# Editing a nanobody against an actinomycete protein-tyrosine-phosphatase

A loop tyrosine stood out at the binding site on the target, a protein-tyrosine-phosphatase from Actinomycetes. The starting nanobody surrounded its ring with a phenylalanine, a tryptophan and an alanine.

Target sequence: MIHVTFVCTGNICRSPMAERIFAEHVRREGLGDRVRVTSAGTHGYHVGDGADPRTDKVLEAAGYPTGHRAAQVGDDHLSADLVVPLDTGHDRILARLGVPAERRRLLRSFDPRADGDSVPDPYYGDVTDFELVRDQIEAAVPGLLDWVREN

Starting nanobody: EVQLVESGGGLVRAGGSLRLSCAASLRSPSLGIIEMGWFRQDPGKEREFVAAINWEDGSTSYPDSVKGRFTISKDNARNAVYLQMNNLKPEDTAVYYCAVNIINLARKSLRGYWGQGTQVTVSS

In silico complex, binder last:
């Protein structure tokens, strides 16, 4: 089973959204028995909490499931076949944790039309910032699905 | 592996100022600070984020409730953070907790640590 994990800071905004969106597309493509999707945060401040209510709102509006519980990056996530940081800061922390470059790919690198490397942190913004995050994640989904099919 | 020592709390009148300090004692050279910050909590309420500073690039974060009134800063040599709290209001009354996110380079792991808390009381 292929393990893909998404990593952001608190695991309440960006990476839970990525997990929920990608897991649903994996299911819709009939890949659910072959692909395991998780997410985690570099910081443990929110461990055990649900996702940010705005994360859940934009997921529900686009027909994606909710129910995420925050976790901090651990051995399970670090051993994933693909570790997907949401921004370059997350990527640098994962490198310091020993994840080799061939297993780390920035989320936006899967979107050929991306104009930047990082998904901005929406935490201090409003619902439109969360909608931007959703749109950026969705734009990366085809590239992520291609990666999973080739691996 | 890590001890946090907070200081600087107390009683102050509305409109006043306080400066909180927190120093991290790292027991091993394999430990590094990723980020330090402050949270606060009243009895019976959820813990509220107050401020954080990234150890690598010095960038800071604040919620709207304190932005413009509170300033976080760091001292790399002392492994310390400071929270300057200006124009204090009665709703700022809480126990303030220092927090740190630590990388262990030997174990290749991350772990968060919390201080024991310091009381800030703002009287009207």
């Amino acid at each position: 089973m292929i393990h893909v994990t998404f990593v952001c800071t608190g695991n309440i905004c960006r990476s839970p959204m990525a997990e929920r969106i990608f897991a649903e597309h994996v299911r819709r493509e009939g890949l659910g028995d072959r692909v395991r999707v998780t997410s985690a945060g570099t910081h443990g401040y929110h461990v055990g909490d649900g996702a940010d209510p705005r994360t859940d709102k934009v997921l529900e509006a686009a027909g994606y499931p909710t129910g995420h519980r925050a976790a901090q990056v651990g051995d399970d996530h670090l051993s994933a076949d693909l570790v997907v940081p949401l921004d370059t800061g997350h990527d640098r922390i994962l490198a310091r944790l020993g994840v080799p470059a061939e297993r780390r790919r920035l989320l936006r690198s899967f979107d050929p039309r991306a104009d930047g490397d990082s998904v901005p942190d929406p935490y201090y913004g409003d619902v439109t910032d969360f909608e931007l995050v959703r749109d950026q994640i969705e734009a990366a989904v085809p590239g992520l699905l291609d990666w999973v099919r080739e691996n | 592996e890590v001890q946090l020592v907070e200081s600087g709390g107390g009683l102050v009148r509305a409109g006043g100022s306080l400066r909180l300090s927190c120093a991290a004692s790292l027991r091993s050279p394999s430990l590094g600070i990723i980020e330090m910050g402050w949270f606060r909590q009243d009895p019976g309420k959820e813990r509220e984020f107050v401020a954080a500073i990234n150890w690598e690039d010095g960038s800071t974060s604040y919620p709207d409730s304190v932005k413009g009134r509170f300033t976080i800063s760091k001292d790399n040599a002392r492994n310390a953070v400071y929270l300057q709290m200006n124009n204090l209001k009665p709703e700022d009354t809480a126990v303030y907790y220092c927090a740190v996110n630590i990388i262990n380079l030997a174990r290749k792991s991350l772990r968060g640590y919390w201080g024991q808390g310091t009381q800030v009381t703002v009287s009207s």

Numbering is sequential along each chain and follows no antibody scheme. Besides that tyrosine, Tyr45, the target offered polar groups at His43 and Gln72, a helical patch including Ile93, Arg96 and Leu97, and another loop tyrosine, Tyr124. All structures and outcomes here were computed, and none was measured at the bench. Each variant was made from the parent sequence, the best design up to that point.

## 1. Asn101Gln

Asn101, in the binder's CDR3, lay against target His43 and hydrogen-bonded to it, to Gln72 and to the Thr42 backbone. Glutamine was predicted to be beneficial and was carried forward. It still rested on His43 and bonded to Gln72, but traded the other hydrogen bonds for one to the target's Gly44 backbone. Its longer reach probably suited this loop, although binder Ser61 lost contact with target Tyr124.

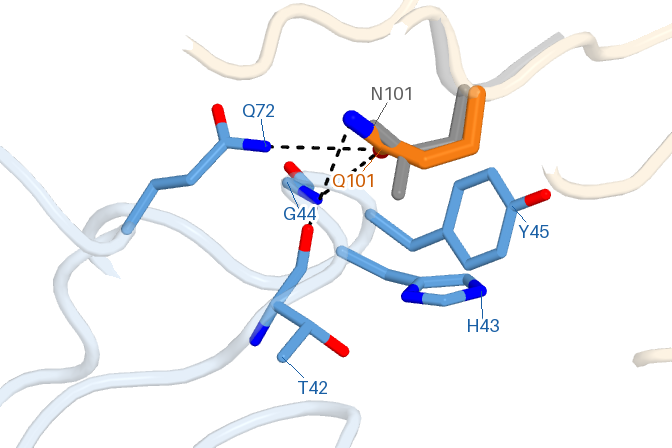
Asn101Gln, with the old side chain gray, the new one orange, and target residues including His43, Gly44 and Gln72 blue. Dashes in these pictures mark polar contacts in a single prediction; the text follows the consensus of the predictions, so the two can differ.

## 2. Glu35Ser

In CDR1, Glu35 leaned on target His43 and hydrogen-bonded to it. The edit was predicted to be neutral, so the parent sequence stood. Serine kept a hydrogen bond to His43, suggesting that a negative charge was unnecessary here.

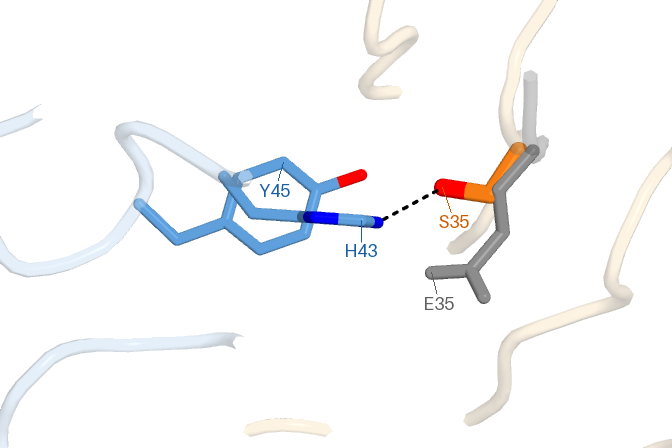
Glu35Ser beside target His43 and Tyr45.

## 3. Arg111Gln

Arg111 of CDR3 only grazed target Gln72. Predicted affinity was about the same with glutamine, which was not kept. The contact remained marginal, so the arginine's charge probably contributed little.

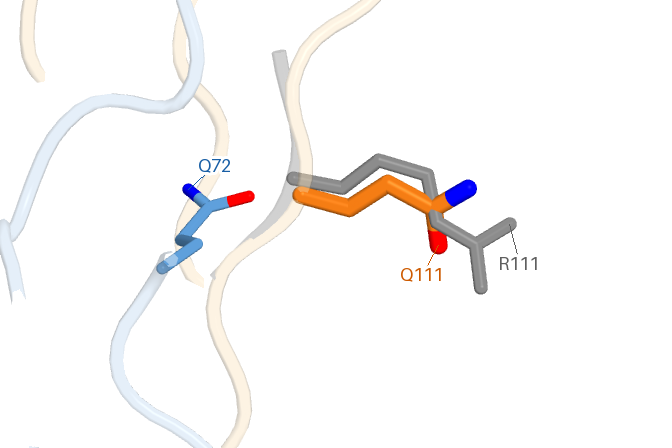
Arg111Gln near target Gln72.

## 4. Gln101Glu, Leu105Gln, Ser109Ala and Gly112Gln

Binder Gln101 engaged target His43, Gly44 and Gln72, while Leu105, Ser109 and Gly112 skimmed target Arg96, Leu97 and Gln72, respectively. This variant was predicted to bind worse and was dropped. Glu101 preserved the glutamine's contacts, positions 105 and 109 stayed peripheral, and Gln112 reached target Gly44 and Tyr45, so the contacts did not explain the decline. Partly burying a charge at 101 may have been costly, but no edit was isolated.

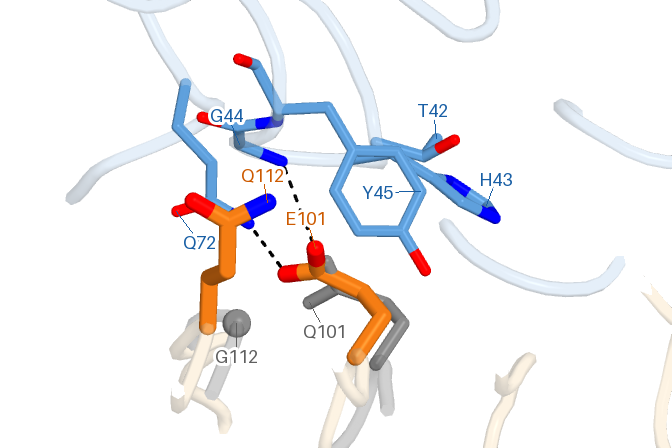
Gln101Glu and Gly112Gln with target His43, Gly44, Tyr45 and Gln72.

## 5. Leu110Ile

Leu110 in CDR3 nestled among target Thr42, Ile93 and Leu97. The isoleucine variant was expected to bind about equally well and was set aside. It retained Thr42 and Leu97, apparently enough hydrophobic contact, although both it and binder Ile34 lost touch with target Ile93.

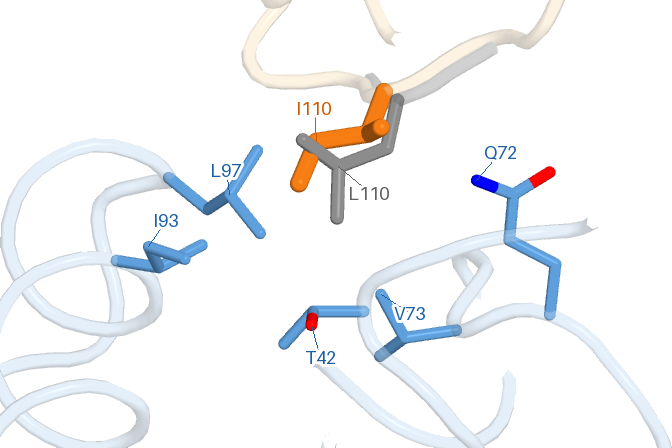
Leu110Ile among target Thr42, Ile93 and Leu97.

## 6. Ala99Trp, Gln101Phe, Leu110Tyr and Arg111Tyr

Four CDR3 residues became aromatic. Ala99 had touched target Tyr45, Gln101 had bonded to target Gly44 and Gln72, Leu110 had met the helical patch, and Arg111 had brushed target Gln72. Predicted affinity was far lower, and the edits were discarded. The binder could not be placed reliably. Crowding and lost hydrogen bonds were plausible causes, though the blame could not be divided.

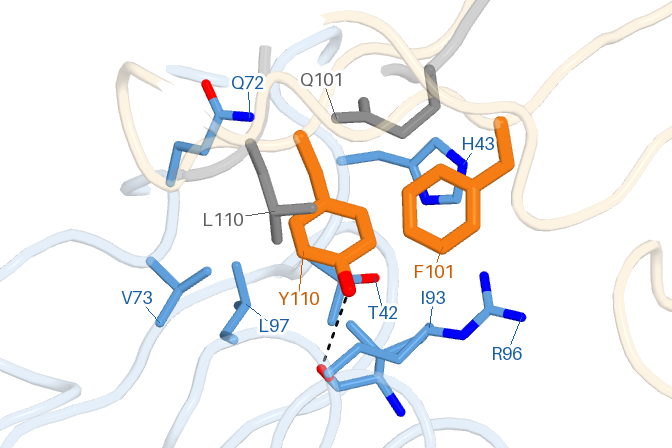
Leu110Tyr and Gln101Phe with target Thr42, His43, Gln72 and Leu97.

## 7. Leu110Phe

Binder Leu110, seated against target Thr42, Ile93 and Leu97, was replaced by phenylalanine. The variant was expected to be a much weaker binder and was rejected. No dependable complex emerged. Since isoleucine had been tolerated, the space seemed to accept a branched aliphatic chain but not a large, rigid ring.

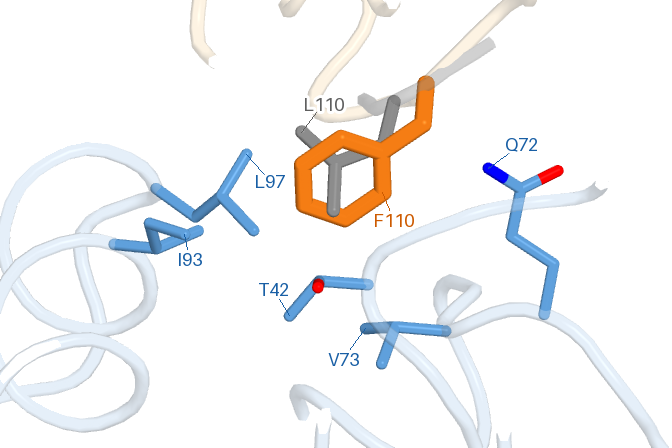
Leu110Phe with target Thr42, Val73, Ile93 and Leu97.

## 8. Gly112Ala

Gly112 in CDR3 made only glancing contact with target Gln72. Predicted affinity was higher with alanine, which entered the parent sequence. Ala112 settled against target Gly44 and Tyr45. Elsewhere, binder Gln101 gained a backbone hydrogen bond with target Tyr45, Leu110 met target Gln72, and Ser61 returned to target Tyr124. The methyl group probably filled a small gap and may have steadied CDR3.

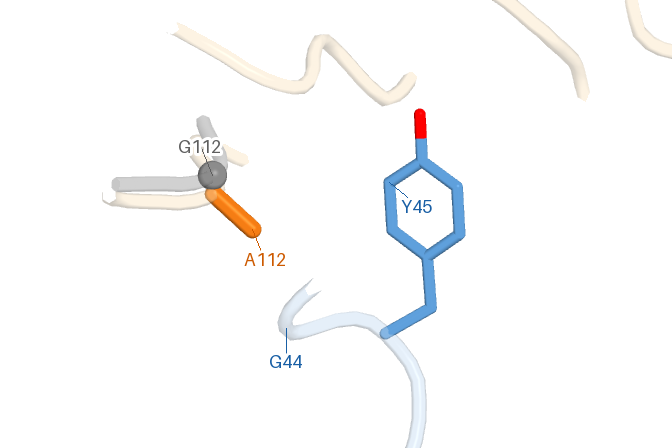
Gly112Ala beside target Gly44 and Tyr45.

## 9. Ile34Tyr

Ile34 of CDR1 rested against target Ile93. Tyrosine was predicted to be strongly deleterious and was not kept. The binding arrangement became uncertain, perhaps because the bulky, polar-tipped ring could not fit beside the target helix.

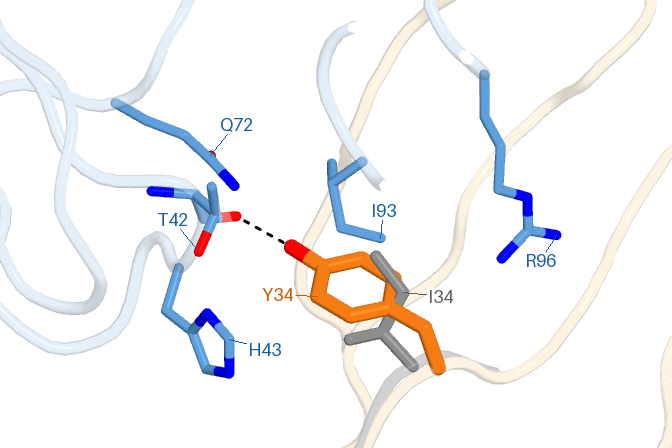
Ile34Tyr near target His43, Ile93 and Arg96.

## 10. Arg111Lys

Binder Arg111 still sat at the fringe of the site, by target Gln72. Lysine was predicted to be neutral, leaving the parent sequence unchanged. Its contact was equally faint, consistent with a permissive position.

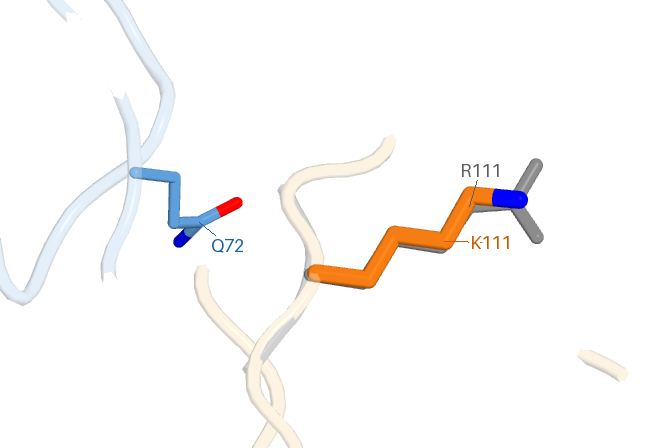
Arg111Lys near target Gln72.

## 11. Ile34Leu, Glu35Ser, Asn54Asp and Arg111Lys

Binder Ile34 touched target Ile93, while Glu35 lay against target His43 and shared a backbone hydrogen bond with Tyr45. Asn54 in CDR2 had no lasting contact, and Arg111 scarcely reached target Gln72. The variant was predicted to bind better, and all four edits were carried forward.

Leu34 spanned target His43 and Ile93, and Ser35 added hydrogen bonds to target His43 and Tyr45 while keeping the backbone bond. Asp54 and Lys111 gained nothing. Binder Glu56 lost its salt bridge to target Arg92, and Leu110 parted from target Ile93. A closer CDR1 fit around the histidine may have outweighed those losses, but no single edit could be credited, and Glu35Ser and Arg111Lys had each seemed neutral alone.

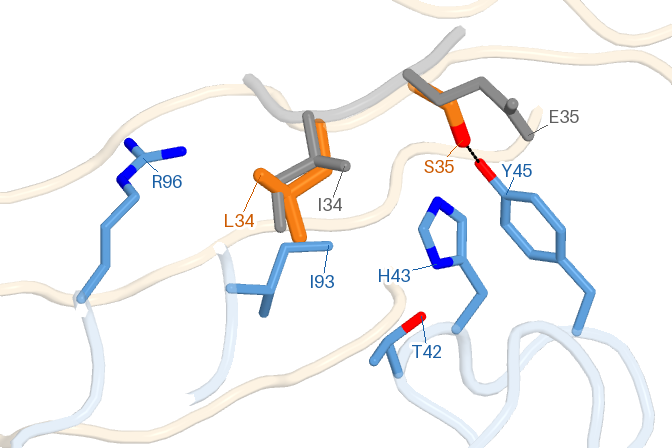
Ile34Leu and Glu35Ser with target His43, Tyr45 and Ile93.

## 12. Gly32Tyr, Ser35Glu, Asp57Phe and Gln101Asp

Binder Gly32 and Asp57 had no persistent partners, whereas Ser35 and Gln101 both engaged target His43 and Tyr45. Predicted affinity was much lower, and the variant was dropped. The new rings at 32 and 57 merely brushed target Arg96 and Arg92. Glu35 lacked serine's side-chain hydrogen bonds, and Asp101 lost the backbone bond with target Tyr45. Binder Leu34 and Ala112 also slipped off target Ile93 and Tyr45, respectively. Two carboxylates at the same loop may have repelled each other, though their effect was not isolated.

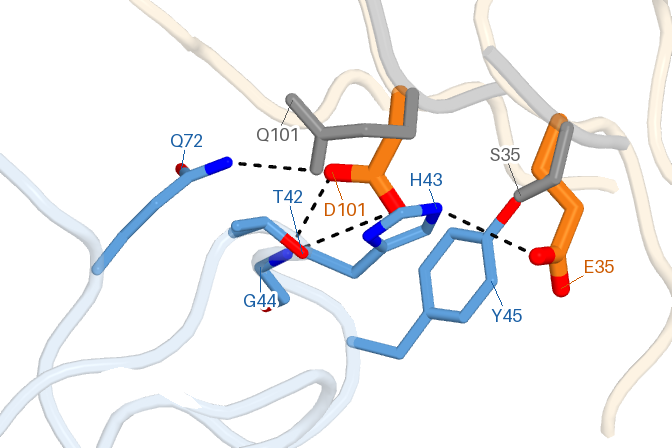
Gln101Asp and Ser35Glu with target His43, Gly44, Tyr45 and Gln72.

## 13. Ser61Gly

Ser61 in CDR2 lay against target Tyr124. The glycine variant was expected to be a stronger binder and became the parent sequence. Gly61 hardly met the ring, so the contacts offered no clear explanation. Removing the side chain may have eased crowding or freed the backbone.

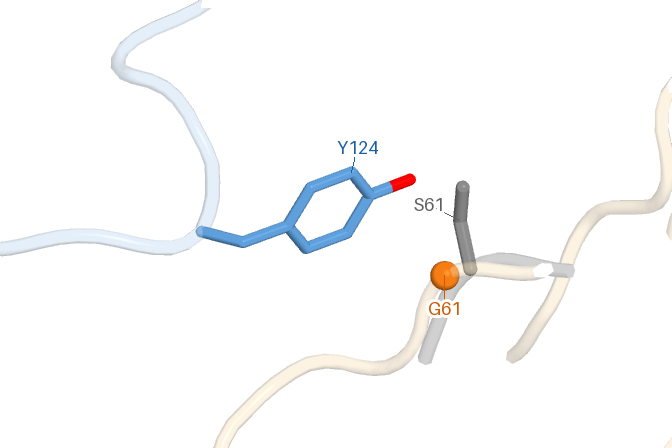
Ser61Gly beside target Tyr124.

## 14. Lys108Arg

Lys108 of CDR3 ran alongside target Leu97 and hydrogen-bonded to the Arg96 backbone. Predicted affinity was essentially unchanged, and lysine stayed. Arginine gave up the hydrogen bond but covered target Gly98 as well as Leu97, apparently an even trade.

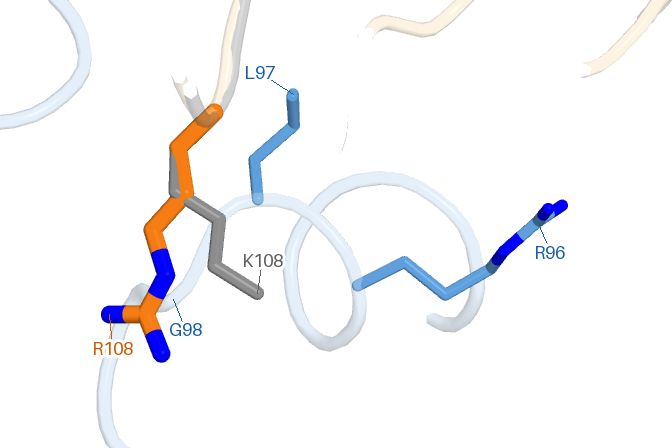
Lys108Arg with target Arg96, Leu97 and Gly98.

## 15. Leu34Asn, Ser35Ala, Glu56Val and Ile103Lys

Binder Leu34 contacted target His43 and Ile93, Ser35 bonded to target His43 and Tyr45, Glu56 grazed target Arg92, and Ile103 sat on target Arg96 and Leu97. The combination was predicted to bind far worse and was discarded. It yielded no trustworthy placement. Polar groups at two hydrophobic contacts, a lysine facing target Arg96 and the missing serine hydroxyl could each have contributed.

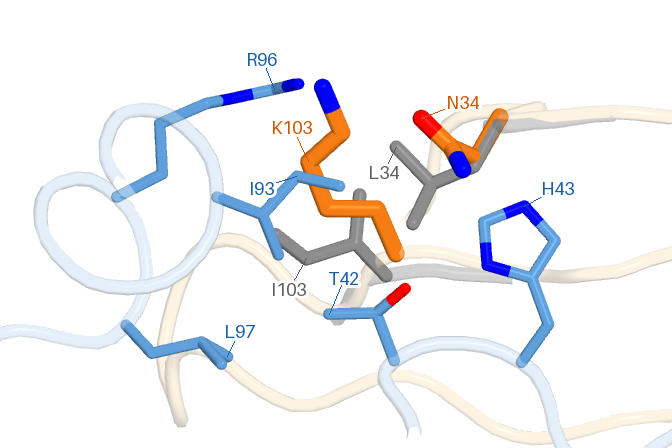
Leu34Asn and Ile103Lys, laid onto the parent's pose, with target His43, Ile93, Arg96 and Leu97.

## 16. Ile103Val

Ile103 in CDR3 pressed against target Arg96 and Leu97. Shortening it to valine was predicted to be deleterious, so isoleucine remained. Valine scarcely reached either residue, suggesting that the extra carbon was needed to close the gap to the helix.

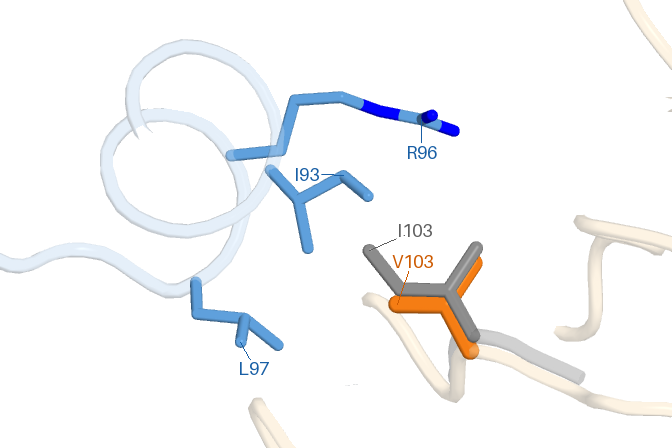
Ile103Val facing target Ile93, Arg96 and Leu97.

## 17. Ser109Phe

Ser109 of CDR3 lay just within reach of target Leu97. Phenylalanine was predicted to be neutral and was not adopted. Binder Leu110 regained target Ile93, but the new ring itself made little contact and probably faced solvent.

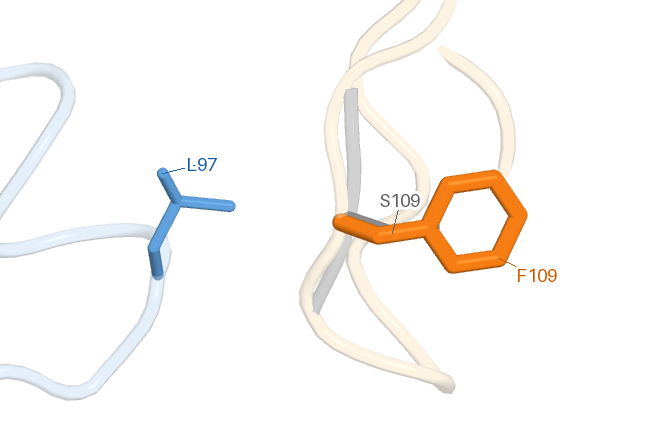
Ser109Phe near target Leu97.

## 18. Lys111Arg

Binder Lys111, in light contact with target Gln72, was returned to arginine. The variant was expected to bind about as well, and lysine was retained. Arginine was just as peripheral, in keeping with the other single edits here.

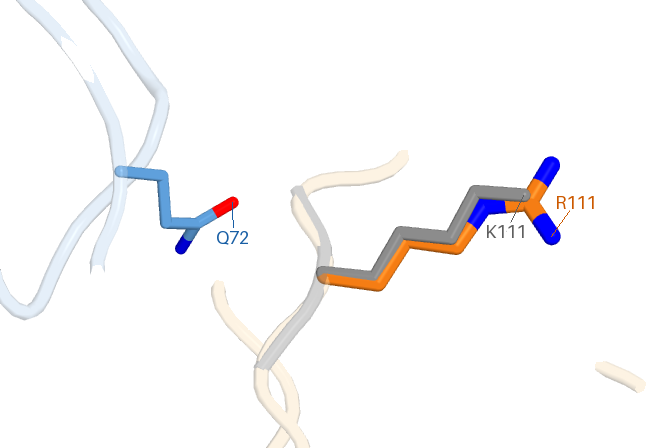
Lys111Arg near target Gln72.

## The final design and what the target favored

The best design was variant 13, predicted to bind far better than the start and modelled with a confident interface. It carried Ile34Leu, Glu35Ser, Asn54Asp, Ser61Gly, Asn101Gln, Arg111Lys and Gly112Ala.

Final nanobody: EVQLVESGGGLVRAGGSLRLSCAASLRSPSLGILSMGWFRQDPGKEREFVAAIDWEDGSTGYPDSVKGRFTISKDNARNAVYLQMNNLKPEDTAVYYCAVQIINLARKSLKAYWGQGTQVTVSS

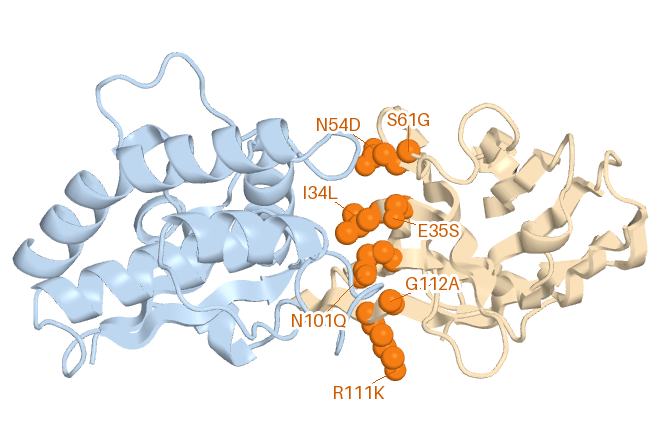
The final complex, with the target pale blue, the binder pale orange and side chains that differ from the start as orange spheres.

The predictions favored a close fit around the target loop from His43 to Tyr45. On the binder, that meant glutamine at 101 to bridge the loop and target Gln72, alanine at 112 and, as part of a group of edits, leucine at 34 with serine at 35. Binder Phe39, Ala99 and Trp114 enclosed target Tyr45, and Phe49 met target Tyr123 and Tyr124, though none of these four was edited alone. Beside Tyr124, glycine was preferred to serine at binder position 61.

Against the target helix, the predictions favored aliphatic side chains of matching size: isoleucine at 103, and leucine or isoleucine at 34 and 110. Lysine or arginine served at 108, while 109 and 111 tolerated the single edits tried. The clearest things to avoid were aromatic rings at 34 or 110 and a shorter chain at 103. Acidic residues at 101 and polar ones at 34 or 103 also looked unfavorable, but appeared only alongside other edits.